# Designing a helical minibinder against TsaE

A glutamate on a strand of TsaE, a bacterial tRNA threonylcarbamoyladenosine biosynthesis protein, offers a binder both a negative charge and a backbone to hydrogen-bond with. Around it lie loop leucines and a helical stretch mixing acidic and hydrophobic residues.

Target sequence: MDQSSETRSPQQTVETARAFAASIRPGDVIALSGPLGAGKTLFARGVIAALQGGLDTFQGSPTFALVQEYLTAAFPVYHFDFYRIRNARELFDIGWDEYCSGRAVCIVEWAERFPEVLPGHTRWVTFEITGDELRVIRFSQPGQRGL

Starting binder, 64 residues in two helices: MSPEDQRINELFIEIHQILNQIQQILVEEAMTGTPEGIERLKRFRAFKKEFREAWQAFYKRAAQ

Every structure and binding outcome here is a computational prediction, not a measurement. Each round mutates the binder's parent sequence, meaning the best design so far, and is judged against it.

## Round 1: p.Glu28Pro/p.Ala30Gly

In the binder's first helix, Glu28 forms a salt bridge with target Arg84, and Ala30 grazes target Asp93 and Ile94. Is this variant an improvement?

Prediction: No, a large step backward. Neither new residue holds a contact, and the binder shifts, losing its packing on target Ala65 and Leu66. Proline and glycine both tend to destabilize helices, a likely cause.

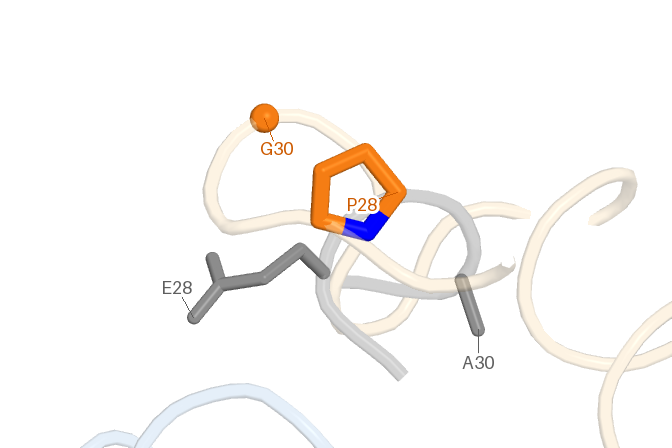
The p.Glu28Pro/p.Ala30Gly site, old binder overlaid on the new pose, with old side chains gray, new ones orange and no target residue (otherwise blue) near enough to draw. Each close-up shows one of several predicted models, with close polar atoms joined by dashes; the text counts only contacts that most of the models share.

## Round 2: p.Gln24Met/p.Trp55Phe/p.Ala63Thr

Binder Gln24 rests on target Ala65, Trp55 in the second helix covers target Leu71, Thr72 and Ala73, and Ala63 has no partner. Is binding preserved?

Prediction: Yes, essentially preserved. Met24 still meets Ala65, Phe55 keeps only Leu71, and Thr63 stays free. A smaller ring may suffice. The parent stays.

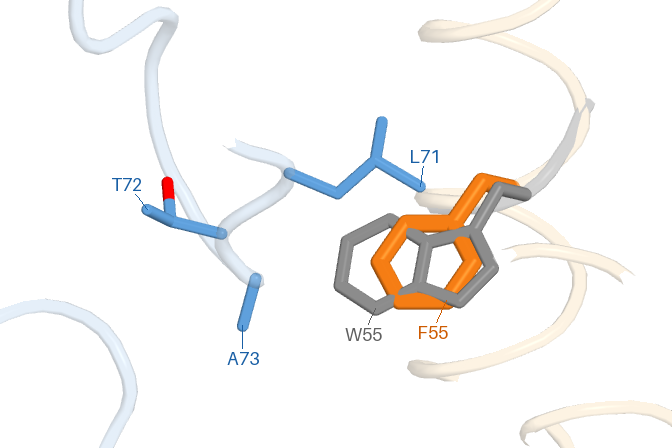
p.Trp55Phe beside target Leu71, Thr72 and Ala73.

## Round 3: p.His16Asn/p.Gln23Thr

On the first helix, His16 lies against target Glu69, Tyr70 and Leu71, while Gln23 hydrogen-bonds to target Tyr99. What outcome would you anticipate?

Prediction: An improvement, and both mutations carry forward. Asn16 hydrogen-bonds to the Glu69 backbone and retains Leu71, whereas Thr23 only brushes target Val67. A short amide suits a strand's backbone and may outweigh the lost bond, though neither mutation is tested alone.

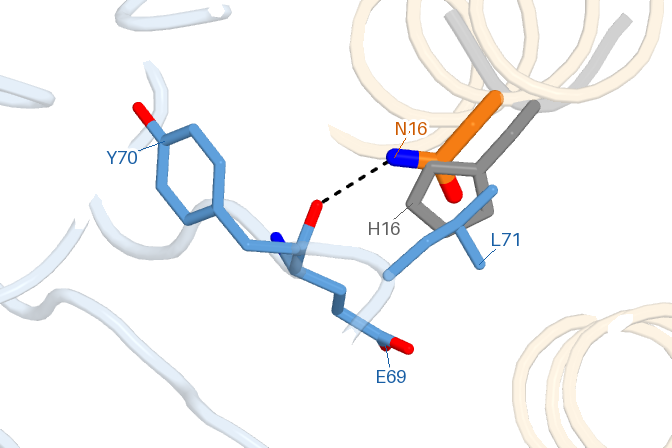
p.His16Asn beside target Glu69, Tyr70 and Leu71.

## Round 4: p.Ile13Leu/p.Phe47Leu/p.Lys48Met

Binder Ile13 now touches target Thr57, Phe47 makes no steady contact, and Lys48 pairs with target Glu69. How do these mutations change affinity?

Prediction: They probably raise it, and all join the parent sequence. Leu13 reaches target Leu71 as well as Thr57, Leu47 stays off the interface, and Met48 gives up the salt bridge. Leucine's packing and preference for helices may help, but the credit cannot be divided.

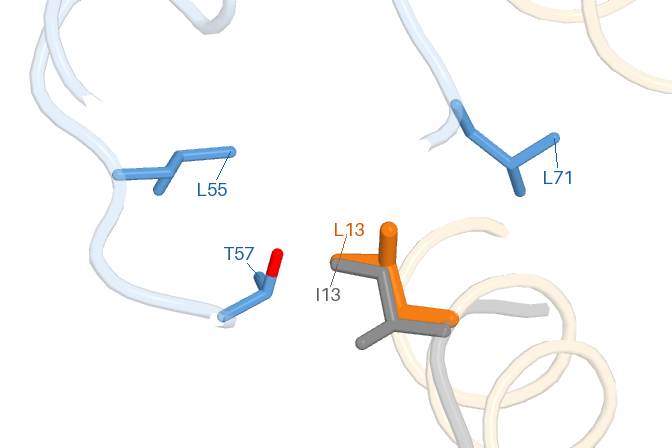
p.Ile13Leu with target Leu55, Thr57 and Leu71.

## Round 5: p.Thr23Gln/p.Ile38Lys

Binder Thr23 skims target Val67 and Tyr99, and Ile38 in the second helix leans on target Asp93. Suppose your budget covers only variants that improve binding: does this one qualify?

Prediction: It qualifies; binding goes up, and both mutations are kept. The restored Gln23 packs on Val67 and Tyr99 and hydrogen-bonds to the latter. Lys38 forms a salt bridge with Asp93, plausibly suiting a carboxylate better than isoleucine does.

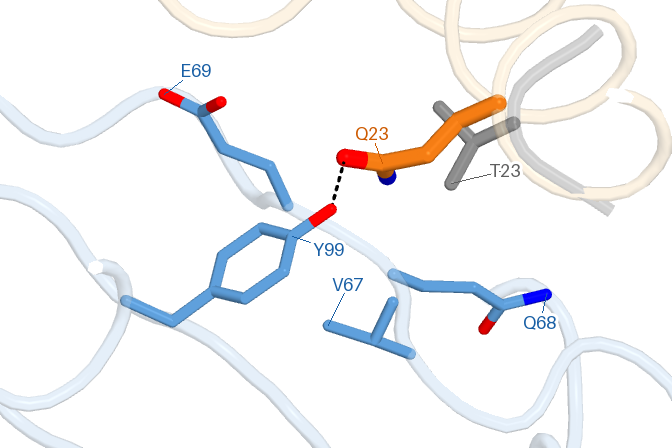
p.Thr23Gln with target Val67, Gln68, Glu69 and Tyr99.

## Round 6: p.Glu14Ala/p.Ile25Val/p.Trp55Phe

Binder Glu14 and Ile25 make no lasting target contact, while Trp55 spans the target's Leu71 to Ala73 loop. Do these mutations disrupt association?

Prediction: No, association is about the same, and the parent stands. Ala14 and Val25 remain uninvolved. Phe55 loses Ala73, but binder Gln56 picks it up, perhaps compensating.

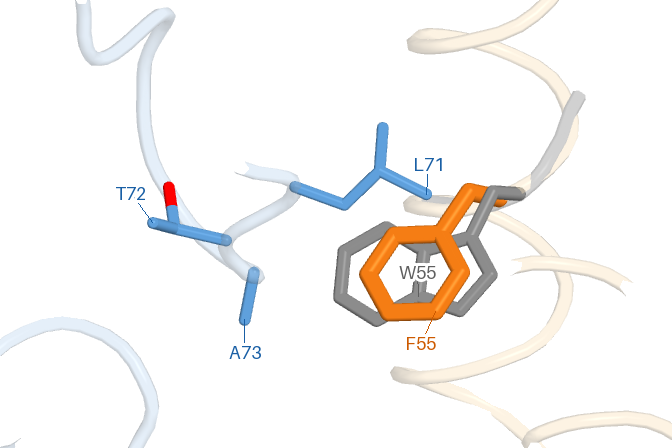
p.Trp55Phe against target Leu71, Thr72 and Ala73.

## Round 7: p.Ile25Val/p.Trp55Phe

Here the binder keeps Glu14, changing only the noncontacting Ile25 and the loop-covering Trp55. Is this better than the parent sequence?

Prediction: No, it is on par. Phe55 holds target Leu71 and Thr72, and binder Phe51 also settles on Leu71. Comparison with round 6 suggests that Glu14 matters little.

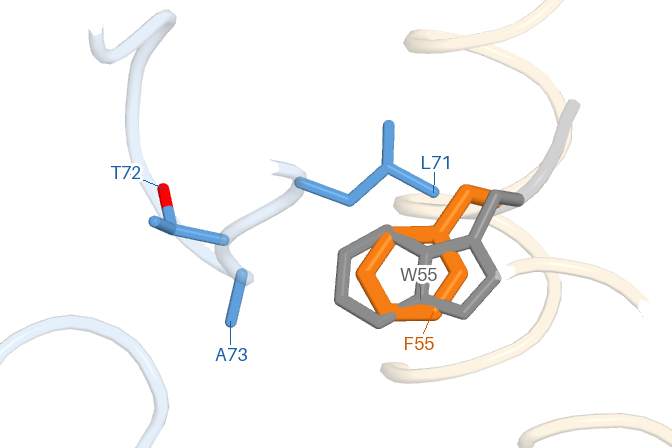
p.Trp55Phe near target Leu71, Thr72 and Ala73.

## Round 8: p.Ala30Lys/p.Met31Ile

Late in the first helix, Ala30 sits against target Ile94, and Met31 touches target Leu66, Glu90 and Ile94. Is binding preserved?

Prediction: No, it is greatly reduced. Lys30 hydrogen-bonds to the backbone of target Asp93, but binder Lys38 loses its salt bridge there, and the shorter, branched Ile31 misses Leu66. The new lysine may displace a better-placed one.

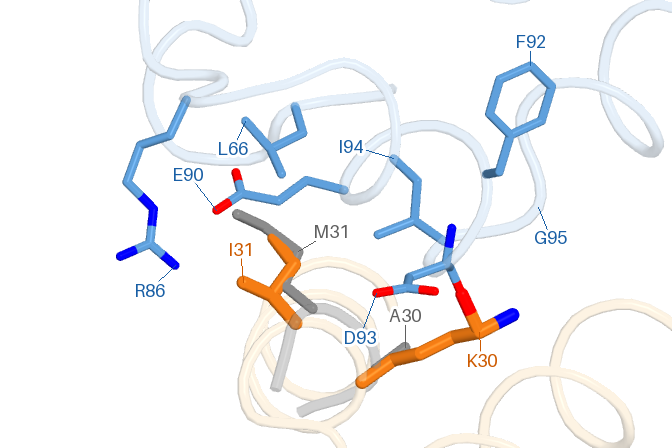
p.Ala30Lys/p.Met31Ile with target residues including Leu66, Glu90, Asp93 and Ile94.

## Round 9: p.Ala30Val/p.Arg45Ala

Binder Ala30 touches target Ile94. Arg45, on the second helix, bonds to that residue's backbone, pairs with target Glu98 and packs on Tyr99. What would you expect?

Prediction: A decline. Val30 adds contact with target Asp93, but Ala45 reaches nothing. Losing arginine's charge and reach is the likelier cause, though valine may contribute.

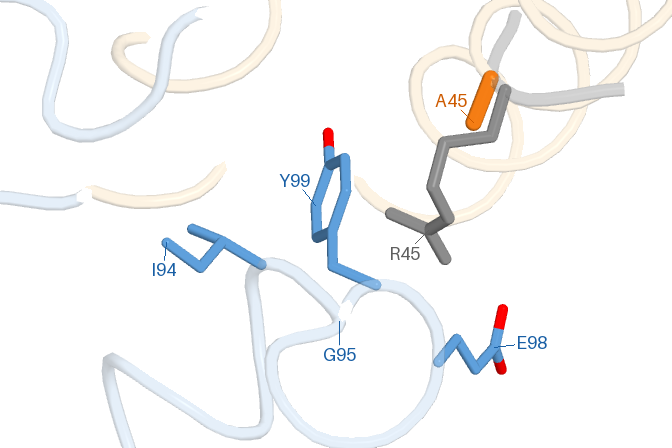
p.Arg45Ala with target Ile94, Gly95, Glu98 and Tyr99.

## Round 10: p.Arg52Gln/p.Trp55Phe

On the second helix, Arg52 forms a salt bridge with target Glu69 and lies along Leu71 and Pro76, while Trp55 covers the adjoining loop. What happens to affinity?

Prediction: It is probably unchanged, so the parent remains. Gln52 hydrogen-bonds to target Glu69 and Tyr78, apparently standing in for the salt bridge, and Phe55 keeps Leu71 and Thr72.

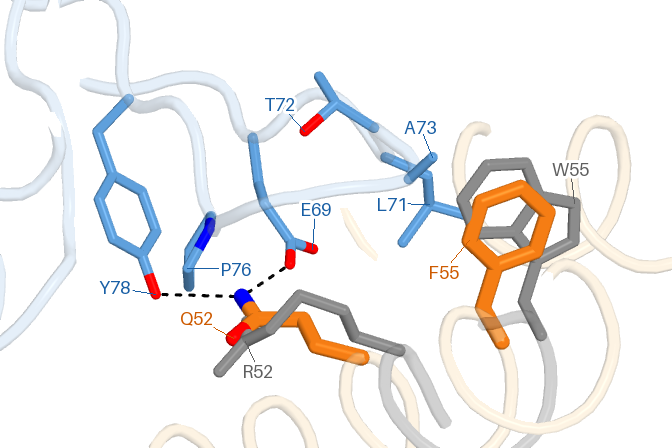
p.Arg52Gln/p.Trp55Phe with target Glu69, Leu71, Thr72, Ala73, Pro76 and Tyr78.

## Round 11: p.Arg52Met/p.Tyr59His

Binder Arg52 pairs with target Glu69, and Tyr59, further along the helix, just reaches target Ala73. Would this variant earn a place in that budget?

Prediction: It would not; binding goes down. Met52 packs on target Glu69, Leu71 and Pro76 without the salt bridge, and His59 loses touch. Binder Leu13 also leaves target Thr57, so no single loss clearly explains the result.

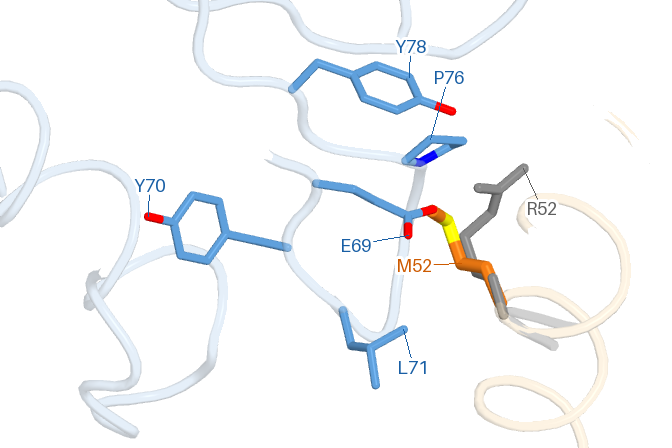
p.Arg52Met with target Glu69, Tyr70, Leu71, Pro76 and Tyr78.

## Round 12: p.Gln23Ala/p.Gln56Ala

Binder Gln23 engages target Val67 and Tyr99, and Gln56 hydrogen-bonds to the backbone of target Thr72. Is association disrupted?

Prediction: Yes, it is weakened. Ala23 touches nothing, and Ala56 only grazes target Ala73. The Thr72 bond also disappears in round 10 without evident cost, which points toward position 23.

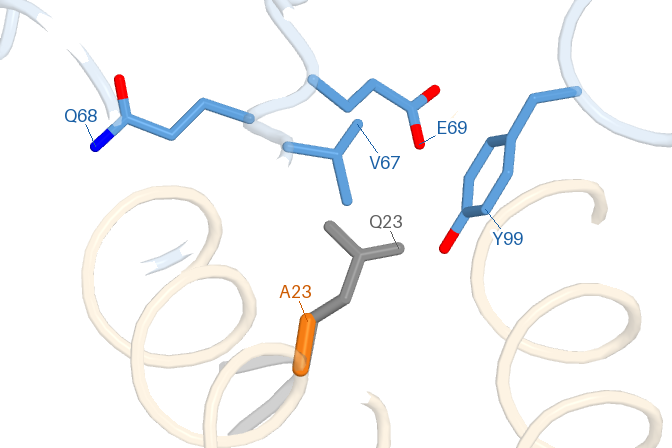
p.Gln23Ala with target Val67, Gln68, Glu69 and Tyr99.

## Round 13: p.Gln17Met/p.Arg52Gln

Gln17, on the first helix, packs against target Gln59, while binder Arg52 pairs with target Glu69. Does this variant improve on the parent?

Prediction: No, it is a step backward. Met17 scarcely meets Gln59, and Gln52 bonds to Glu69 but not Tyr78. Since round 10 tolerates Gln52, suspicion falls on methionine, possibly a poor match for its polar neighbor.

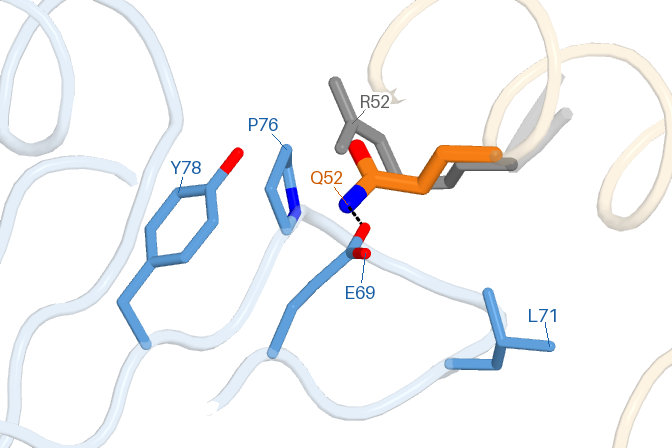
p.Arg52Gln with target Glu69, Leu71, Pro76 and Tyr78.

## Round 14: p.Asn20Gln/p.Met48Arg

Binder Asn20 packs on target Gln68 and bonds to the Glu69 backbone, and Met48 also touches Glu69. Does binding hold up?

Prediction: No, it is reduced. Gln20 adds hydrogen bonds to target Gln68 and the Val67 backbone, and Arg48 pairs with Glu69. Yet binder Gln23 loses its packing on target Val67 and Tyr99, so the longer side chains may crowd it.

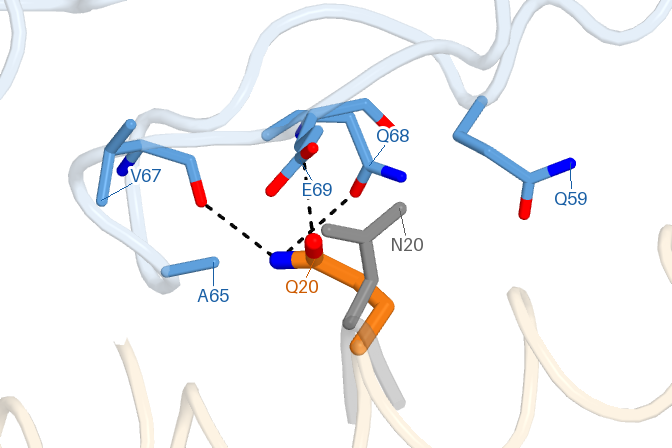
p.Asn20Gln with target Gln59, Ala65, Val67, Gln68 and Glu69.

## Round 15: p.Val27Leu/p.Arg52Met

Val27, on the first helix, rests on target Leu66 and Ile94, and binder Arg52 contacts target Glu69, Leu71 and Pro76. What outcome do you anticipate?

Prediction: A decline. Leu27 spreads onto target Val67 and Tyr99, while binder Gln23 loses Val67, suggesting competition for space. Met52 gives up both the salt bridge and Pro76, and may share the blame.

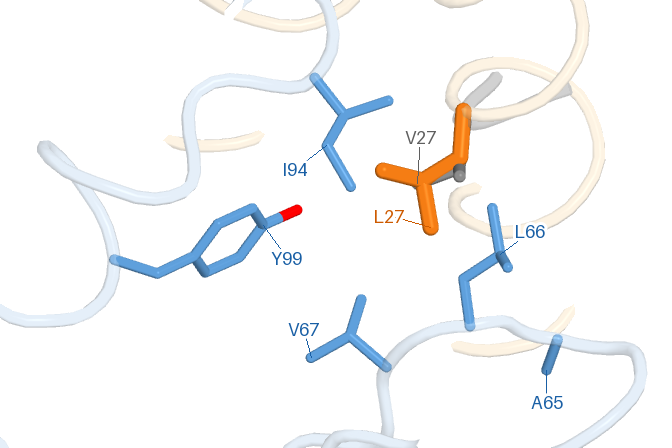
p.Val27Leu with target Ala65, Leu66, Val67, Ile94 and Tyr99.

## Round 16: p.Ala30Gln/p.Gly33Ala

Binder Ala30 meets target Ile94, and Gly33, in the loop between the helices, brushes target Asp93. How does affinity change?

Prediction: It probably falls sharply. Gln30 and Ala33 make only glancing contacts, and binder Lys38 loses Asp93, as in round 8. Bulk at position 30 may obstruct that pairing, or the loop may need glycine's flexibility.

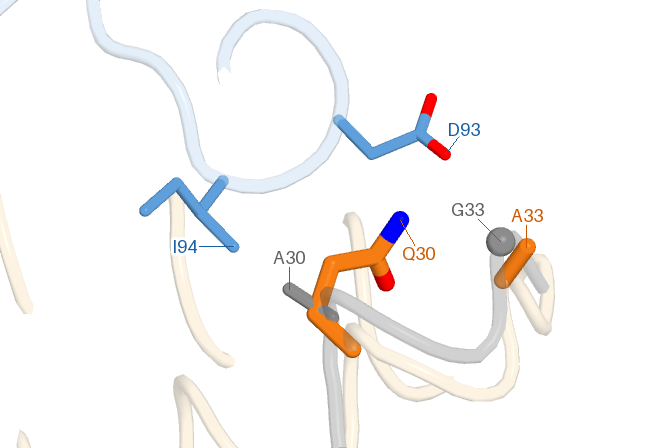
p.Ala30Gln/p.Gly33Ala with target Asp93 and Ile94.

## Round 17: p.Lys42Arg/p.Arg52Leu

On the second helix, Lys42 hardly reaches target Glu98, while Arg52 pairs with target Glu69. If only gains in binding count, does this variant qualify?

Prediction: It does not; binding is flat, and the parent stays. Arg42 forms a salt bridge with Glu98, and Leu52 keeps target Leu71 and Pro76 but abandons Glu69. Gain and loss may cancel, or neither bridge may matter much.

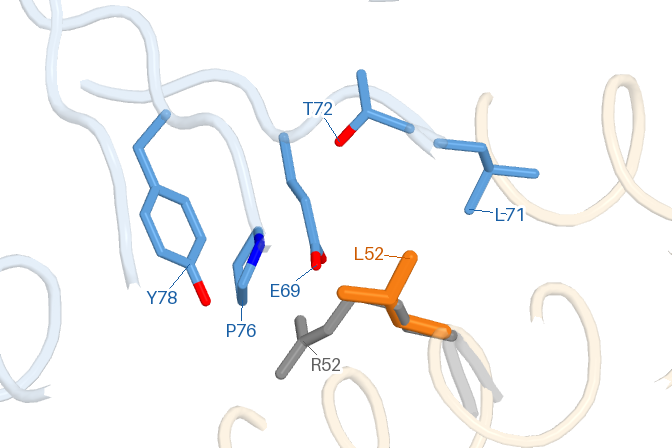
p.Arg52Leu with target Glu69, Leu71, Thr72, Pro76 and Tyr78.

## Round 18: p.Asn16Ile/p.Gln23Asn/p.Glu28Gly

Binder Asn16 bonds to the backbone of target Glu69, Gln23 bonds to target Tyr99, and Glu28 skims target Phe64. Do these mutations disrupt association?

Prediction: Yes, association suffers. Ile16 keeps only target Leu71, Asn23 seems too short to bond with Tyr99, and Gly28 loses contact and may loosen the helix. Any of these could contribute.

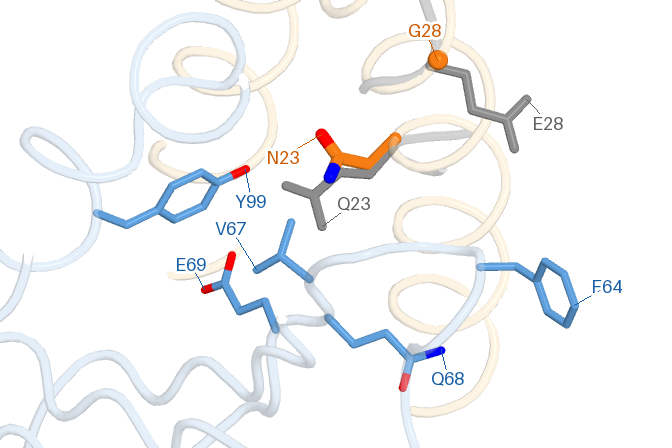
p.Gln23Asn/p.Glu28Gly with target Phe64, Val67, Gln68, Glu69 and Tyr99.

## Round 19: p.Gln23Arg/p.Val27Met/p.Met48Arg

Binder Gln23 contacts target Val67 and Tyr99, Val27 contacts target Leu66 and Ile94, and Met48 touches target Glu69. Is this an improvement?

Prediction: No, a step backward. Both arginines pair with Glu69, Arg23 retains the Tyr99 bond, and Met27 extends to Val67 and Tyr99, while binder Ala30 leaves Ile94. The contacts do not readily explain the decline; crowding or repulsion between the arginines is possible.

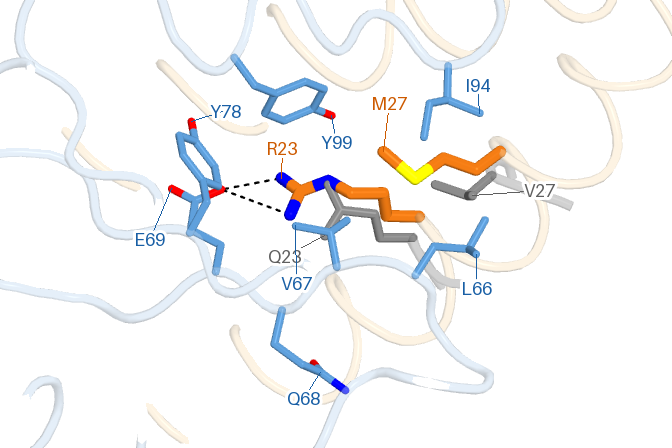
p.Gln23Arg/p.Val27Met with target residues including Leu66, Val67, Glu69, Ile94 and Tyr99.

## The final design and what TsaE wants

The best design is the one from round 5, carrying p.Ile13Leu/p.His16Asn/p.Ile38Lys/p.Phe47Leu/p.Lys48Met. It is predicted to bind far better than the start, with a confidently modelled interface.

Final binder: MSPEDQRINELFLEINQILNQIQQILVEEAMTGTPEGKERLKRFRALMKEFREAWQAFYKRAAQ

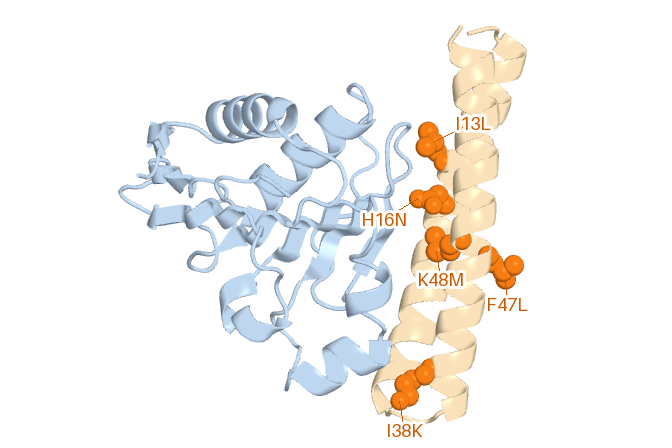
The final complex, target pale blue and binder pale orange, with side chains that differ from the start as orange spheres.

Along the binder's first helix, the predictions favor leucine at 13 near target Leu55 and Thr57, glutamine at 17 against Gln59, and short amides at 16 and 20 for the Glu69 backbone. At 23, glutamine appears to have the right reach for Tyr99. Val27, Ala30 and Met31, with Leu41 from the second helix, supply hydrophobic packing over the target's Leu66 and Ile94 patch.

On the second helix, they favor positive side chains at 38 and 45, facing target Asp93 and Glu98, and neutral methionine at 48. Position 55 accepts tryptophan or phenylalanine over target Leu71. Position 52 tolerates glutamine or leucine in some combinations, though both methionine variants fare worse.

The predictions disfavor proline or glycine in the first helix, larger residues at 20, 27 and 30, and extra arginines around target Glu69. These lessons come from combined mutations and remain inferences, but added contacts repeatedly fail to help when established ones are lost.